Mutating a minibinder against a Clostridium DUF4365 protein

The target is a DUF4365 domain-containing protein from Clostridium.

Target sequence: MDKNLDNMSTAELGNYAKGFLSDILKNLGVNVIDYKHNEANICVKGKADFFKLKVKSIRKPNTGYIKIKKKDIDTQDNSLFIATILFYRDEISKIFLIPVVDLTGDNDLFRDRDYKGKKSTPEWGLNVTEKNMNILNQYELSKMISKLM

Starting binder: DEEEEEKLYEELLEELKKAREKLEEIKEKAKDEEEVREGVRSYEKFMAALKEEVEKSGLSPYQAQPILIILRTQYQQLKEFAREFKRKNQ

In silico complex, binder last:
Amino acid sequence: MDKNLDNMSTAELGNYAKGFLSDILKNLGVNVIDYKHNEANICVKGKADFFKLKVKSIRKPNTGYIKIKKKDIDTQDNSLFIATILFYRDEISKIFLIPVVDLTGDNDLFRDRDYKGKKSTPEWGLNVTEKNMNILNQYELSKMISKLM
Amino acid sequence: DEEEEEKLYEELLEELKKAREKLEEIKEKAKDEEEVREGVRSYEKFMAALKEEVEKSGLSPYQAQPILIILRTQYQQLKEFAREFKRKNQ
Repeated sequence: MDKNLDNMSTAELGNYAKGFLSDILKNLGVNVIDYKHNEANICVKGKADFFKLKVKSIRKPNTGYIKIKKKDIDTQDNSLFIATILFYRDEISKIFLIPVVDLTGDNDLFRDRDYKGKKSTPEWGLNVTEKNMNILNQYELSKMISKLM
Repeated sequence: DEEEEEKLYEELLEELKKAREKLEEIKEKAKDEEEVREGVRSYEKFMAALKEEVEKSGLSPYQAQPILIILRTQYQQLKEFAREFKRKNQ
């Protein structure tokens, strides 16, 4: 059992998830660079372009909803991805790379939460449920990693 | 033993790096479907051996996860390459 993950605060898990993904990407041949960006956790140099990853993680099997404040991302930015990590206790954890330009898609995975008339900050949401795994699997790491090269 | 586990982890990462380099060689130099199939078969043997080594190793789940994810990802990429090669050569 992953004893360290179970005892982590949300902030600790987020920091762990960044290093976890960075190590995996480097070993897979992705050129992860040491560049700090306000809107990104991991920066990558491709052949011609720079890419930015905003890392989000949750511990499964709990049903999960991932919030991304709309002010924190530009859904027209083709260089920005939401890197989503589902940490599992009893099976291999799963990693997805979701282009932020796809967040406006009309499907059950992506939520557009505009709290018009309310005080809550507008957000994009990822509704990470078992039934939405078929949509999420289209963004699986092995299918998407070439876009970072 | 934490020090022994870390050494094994780094050795496994190095093996995975070598495997990636060999896969890139196959993608670059393979001339026909038989060479690609042999590359896939060779990687499957490597994958089985490495999974067994991880299972017997005593590595924490923390250290085992990156190894298994990298292994799965490399295999899926090799399988996709093989499918594309077959399609192009029909």

All structures here are computed, and every verdict on binding is a prediction from a modeled interface, not a measurement.

Problem: In the starting design, our incumbent, I70 on helix 3 rests against the target's I24, N27 and L28. What does I70V do?

Solution: It is predicted to be harmless but no gain, so the incumbent stays. Valine reaches the same three residues, suggesting that the extra methyl group is dispensable.

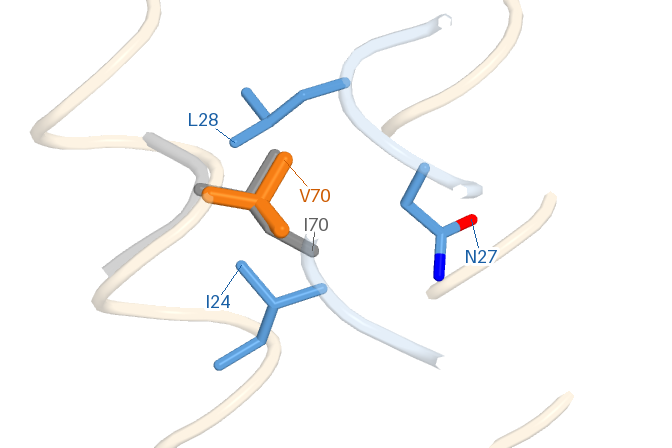
I70V near target I24, N27 and L28, with the old side chain gray, the new one orange and the target's residues blue. The close-ups each come from a single predicted structure, whose polar contacts are dashed; the description keeps to bonds found in a majority of the models.

Problem: The binder's I69 touches target F20, I24, I92, S93 and I95. How does I69V fare?

Solution: This mutation is predicted to be helpful and is carried forward. Valine keeps I24, I92 and S93 but gives up F20 and I95. Isoleucine may be a little too bulky here.

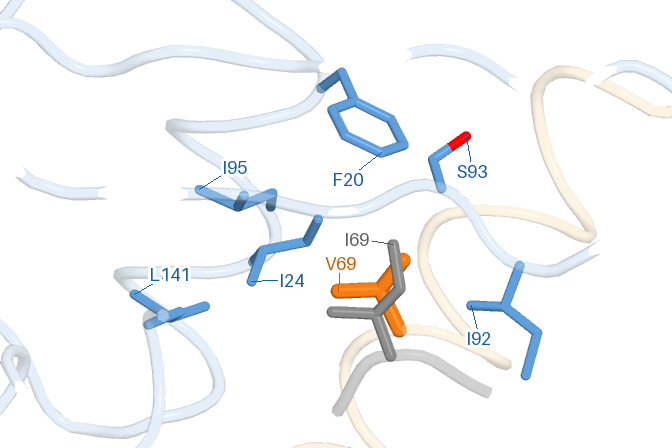
I69V among target F20, I24, I92, S93, I95 and L141.

Problem: On helix 1, the binder's L13 meets target N27 through a backbone hydrogen bond. What happens with L13F?

Solution: The change is predicted to be harmful and is dropped. Phenylalanine lies against N27 without that bond, and the binder's Y9 loses its hydrogen bond to target D23. The ring may shift how helix 1 sits.

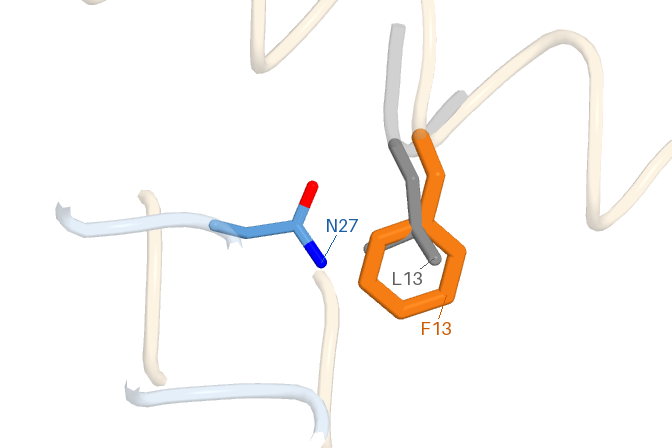
L13F beside target N27.

Problem: What if the same leucine, with its link to target N27, is made acidic by L13D?

Solution: This mutant is predicted to be very harmful and is discarded. Aspartate hardly reaches N27, and the bond from Y9 to target D23 goes too, though new hydrogen bonds form elsewhere. A short, charged group is probably a poor substitute for leucine's nonpolar bulk.

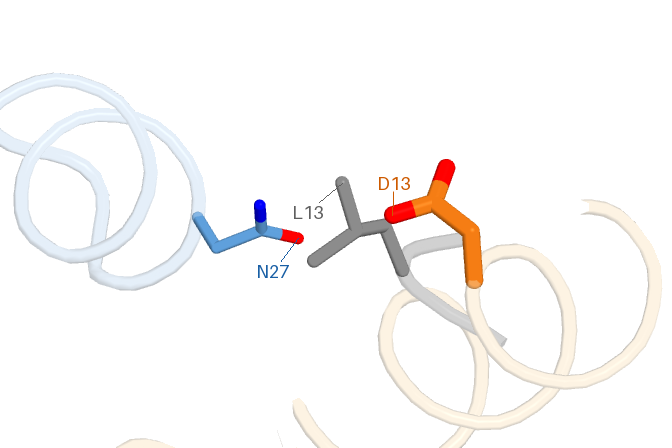
L13D beside target N27.

Problem: The binder's R20 hydrogen bonds to the backbone of target N27 and leans on L28. What is the effect of R20A?

Solution: It is predicted to be harmful, so arginine stays. Alanine makes no lasting contact, and the hydrogen bonds from binder Y9 and L13 also vanish. Arginine's long reach likely helps hold helix 1 against the target.

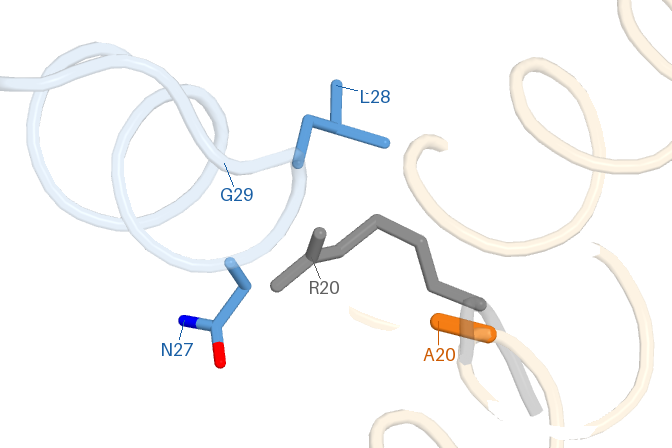
R20A with target N27, L28 and G29.

Problem: The binder's Y9 hydrogen bonds to target D23. How does Y9H compare?

Solution: Histidine is predicted to be harmful and is not kept. It has no steady contact with the target, and binder L13 loses its bond to N27. The shorter side chain probably cannot span the gap that tyrosine's hydroxyl does.

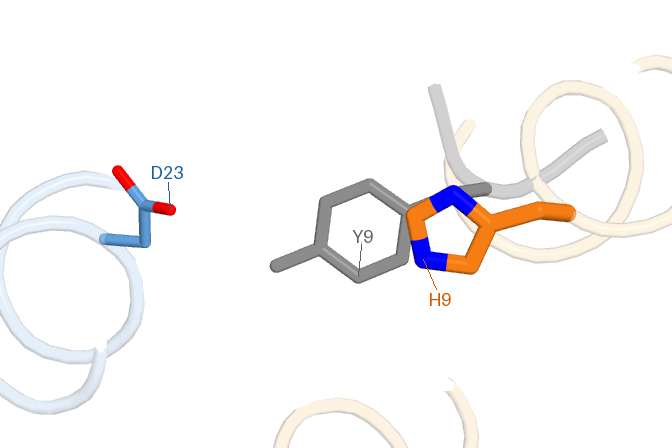
Y9H with target D23.

Problem: On helix 3, T73 sits against the target's L28, L141 and S142. What comes of T73L?

Solution: The mutation is predicted to be harmful, and threonine remains. Leucine touches the same residues, but binder V69 loses target S93, and binder Q76 loses its hydrogen bond to S142. The added bulk may push these neighbors away.

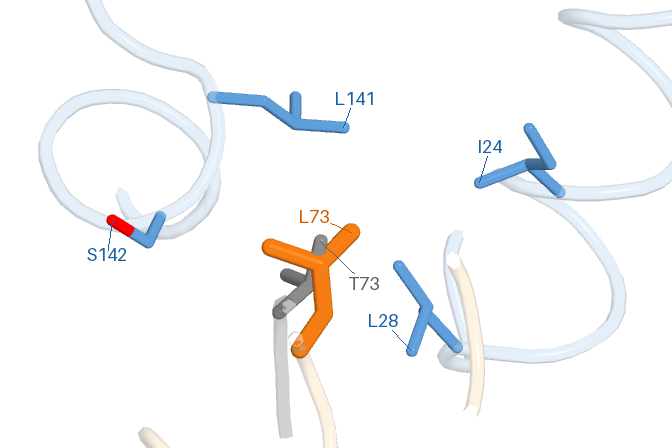
T73L among target I24, L28, L141 and S142.

Problem: L13 still has its backbone hydrogen bond to target N27. What does L13T do?

Solution: Threonine is predicted to be harmful and is set aside. It touches N27 but, like phenylalanine and aspartate, lacks the bond. Since a side chain affects a backbone bond only indirectly, leucine's shape may be what positions the helix.

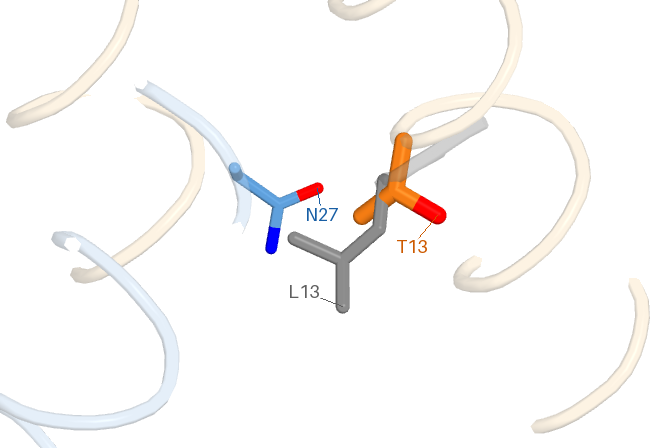
L13T beside target N27.

Problem: The binder's Q65 hydrogen bonds to target S93, including its backbone. How does Q65D fare?

Solution: It is predicted to be helpful, and this mutant becomes the incumbent. Aspartate keeps the S93 bonds, contacts target M1, K3 and F20, and forms a salt bridge with K3. Binder P61 also settles against target D2 and K3. Pairing with that lysine is the likely source of the gain.

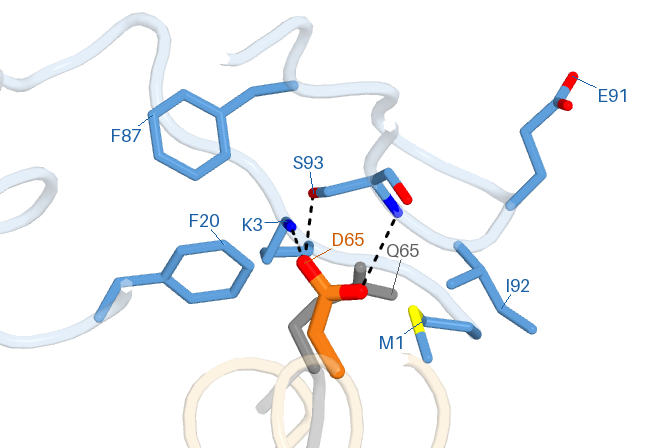
Q65D with target M1, K3, F20, I92 and S93.

Problem: The binder's Q74 only grazes target N27 and L28. What happens with Q74K?

Solution: Lysine is predicted to be very harmful and is rejected. It rests on L28, while binder D65 loses touch with target M1. A charge beside leucine may be costly, but the contacts do not explain so large a drop.

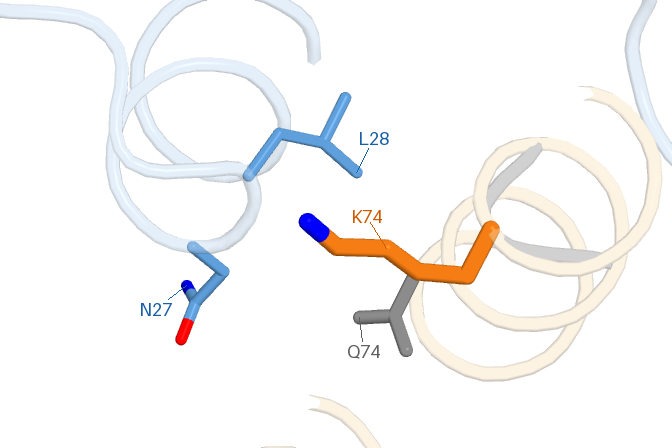
Q74K near target N27 and L28.

Problem: In the incumbent, V69 contacts target I24 and S93. What is the effect of V69N?

Solution: This mutation is predicted to be harmless, with no advantage, so valine stays. Asparagine keeps I24 and hydrogen bonds to the S93 backbone, perhaps offsetting the cost of burying a polar group. Both residues are smaller than isoleucine, so size may matter more than polarity here.

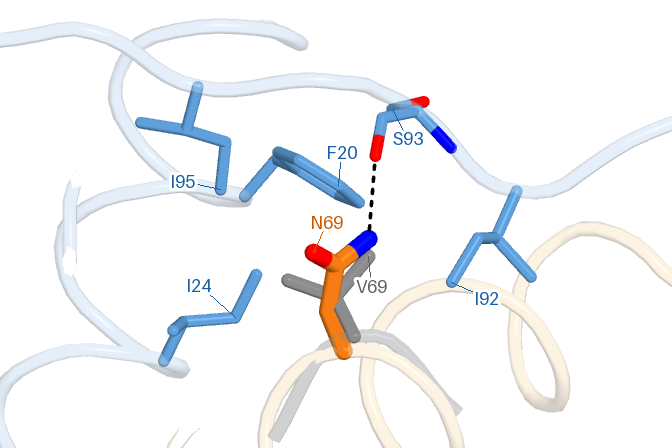
V69N among target F20, I24, I92, S93 and I95.

Problem: The binder's P66 lies against target F20 and I24. What does P66V do?

Solution: Valine is predicted to be helpful and joins the incumbent. It touches the same pair, but binder Y62 leaves target K3, N4 and L5 to rest on F20 and hydrogen bond to D23 and the G19 backbone. Removing proline may relax helix 3 and allow that move.

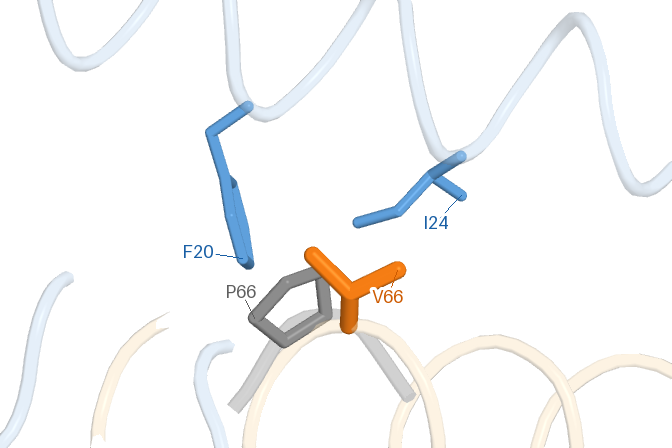
P66V against target F20 and I24.

Problem: The binder's Q76 hydrogen bonds to target E140 and S142 and rests on S142. How does Q76D compare?

Solution: The swap is predicted to be harmless, though no improvement, and glutamine is retained. Aspartate loses both bonds and puts a negative charge near E140. The contacts do not explain why this is tolerated.

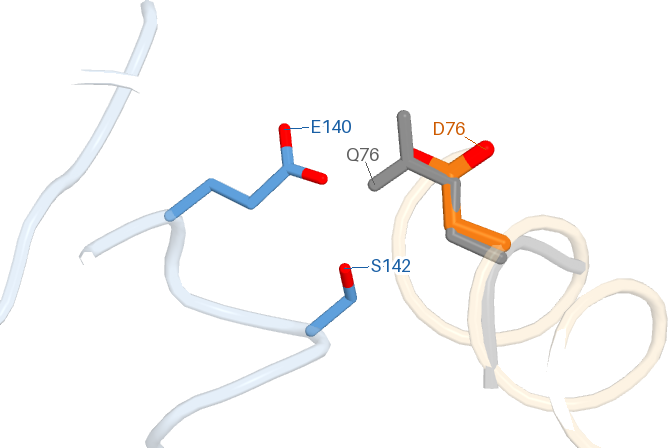
Q76D with target E140 and S142.

Problem: I70 still touches target I24, N27 and L28, but its neighbors have changed. What does I70V do in this setting?

Solution: Again it is predicted to be harmless, and the incumbent stands. Valine holds all three contacts, although binder Q74 slips off L28. Either branched side chain seems able to cover this patch.

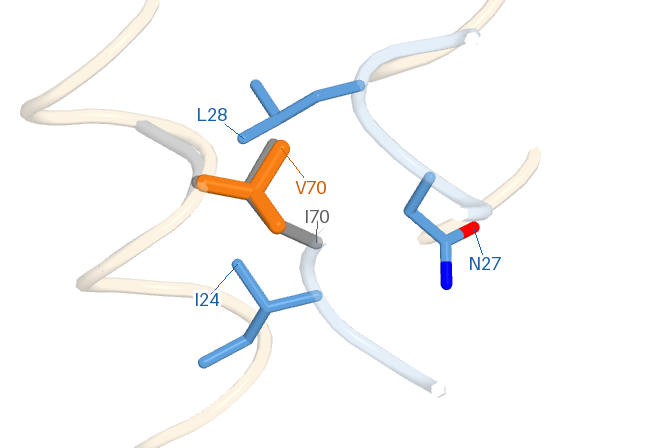
I70V with target I24, N27 and L28.

Problem: The binder's R72 lies along target I92 and hydrogen bonds to the S93 backbone. What comes of R72K?

Solution: Lysine is predicted to be neutral and is not adopted. It keeps I92 but loses the bond, while binder V69 gains contact with I92. The bond may count for little, or the new packing may compensate.

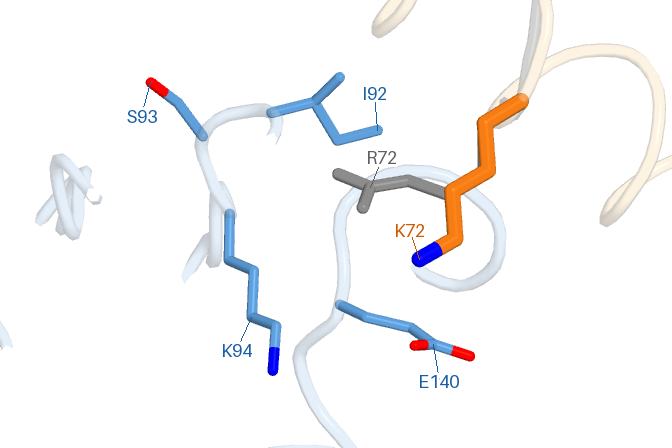
R72K near target I92, S93, K94 and E140.

Problem: The binder's L68 touches target I92. What happens with L68A?

Solution: Alanine is predicted to be harmless without being better, so leucine stays. Even a methyl group reaches I92, which suggests that the rest of the side chain adds little.

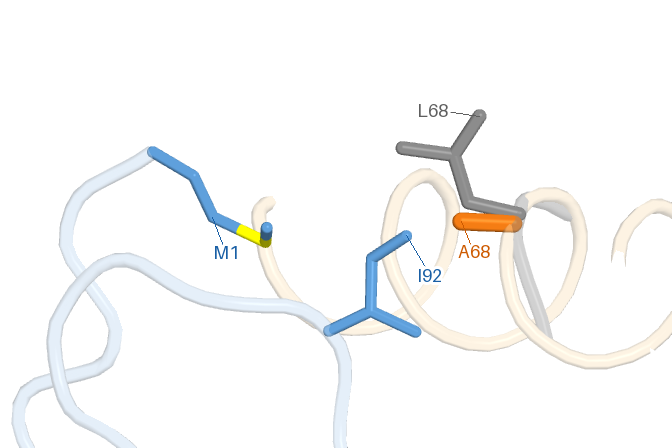
L68A near target M1 and I92.

The best design overall carries I69V, Q65D and P66V. It is predicted to bind far better than the starting design, and its modeled interface is confident.

Final binder: DEEEEEKLYEELLEELKKAREKLEEIKEKAKDEEEVREGVRSYEKFMAALKEEVEKSGLSPYQADVILVILRTQYQQLKEFAREFKRKNQ

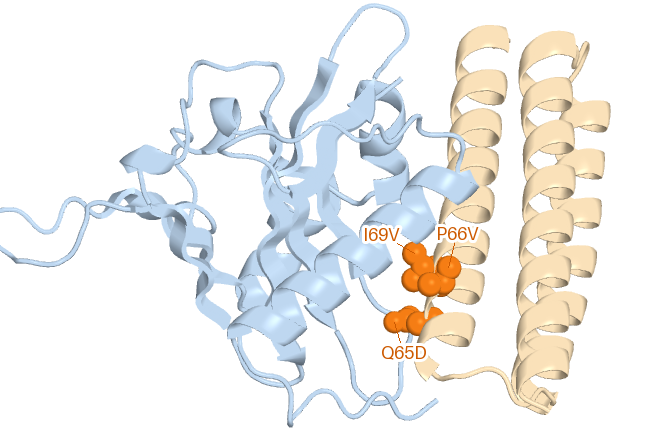
The final complex, with the target pale blue, the binder pale orange and the side chains that differ from the start as orange spheres.

So what does this target want? The predictions favor a helix that lays modest side chains across the target's hydrophobic F20, I24 and L28: valine at binder position 66, valine or asparagine at 69, isoleucine or valine at 70, and threonine at 73. They also favor aspartate at 65, pairing with target K3 and bonding to S93. Binder Y62 complements this by reaching target G19, F20 and D23.

On helix 1, the models prefer leucine at 13 and arginine at 20, against target N27 and L28. Tyrosine beats histidine at 9, though its bond to D23 is absent from the final model. Positions 68, 72 and 76 tolerate the substitutions tried.

The predictions argue against proline at 66, extra bulk at 69 or 73, trimming R20, and phenylalanine or threonine at 13. They weigh most heavily against aspartate at 13 and lysine at 74.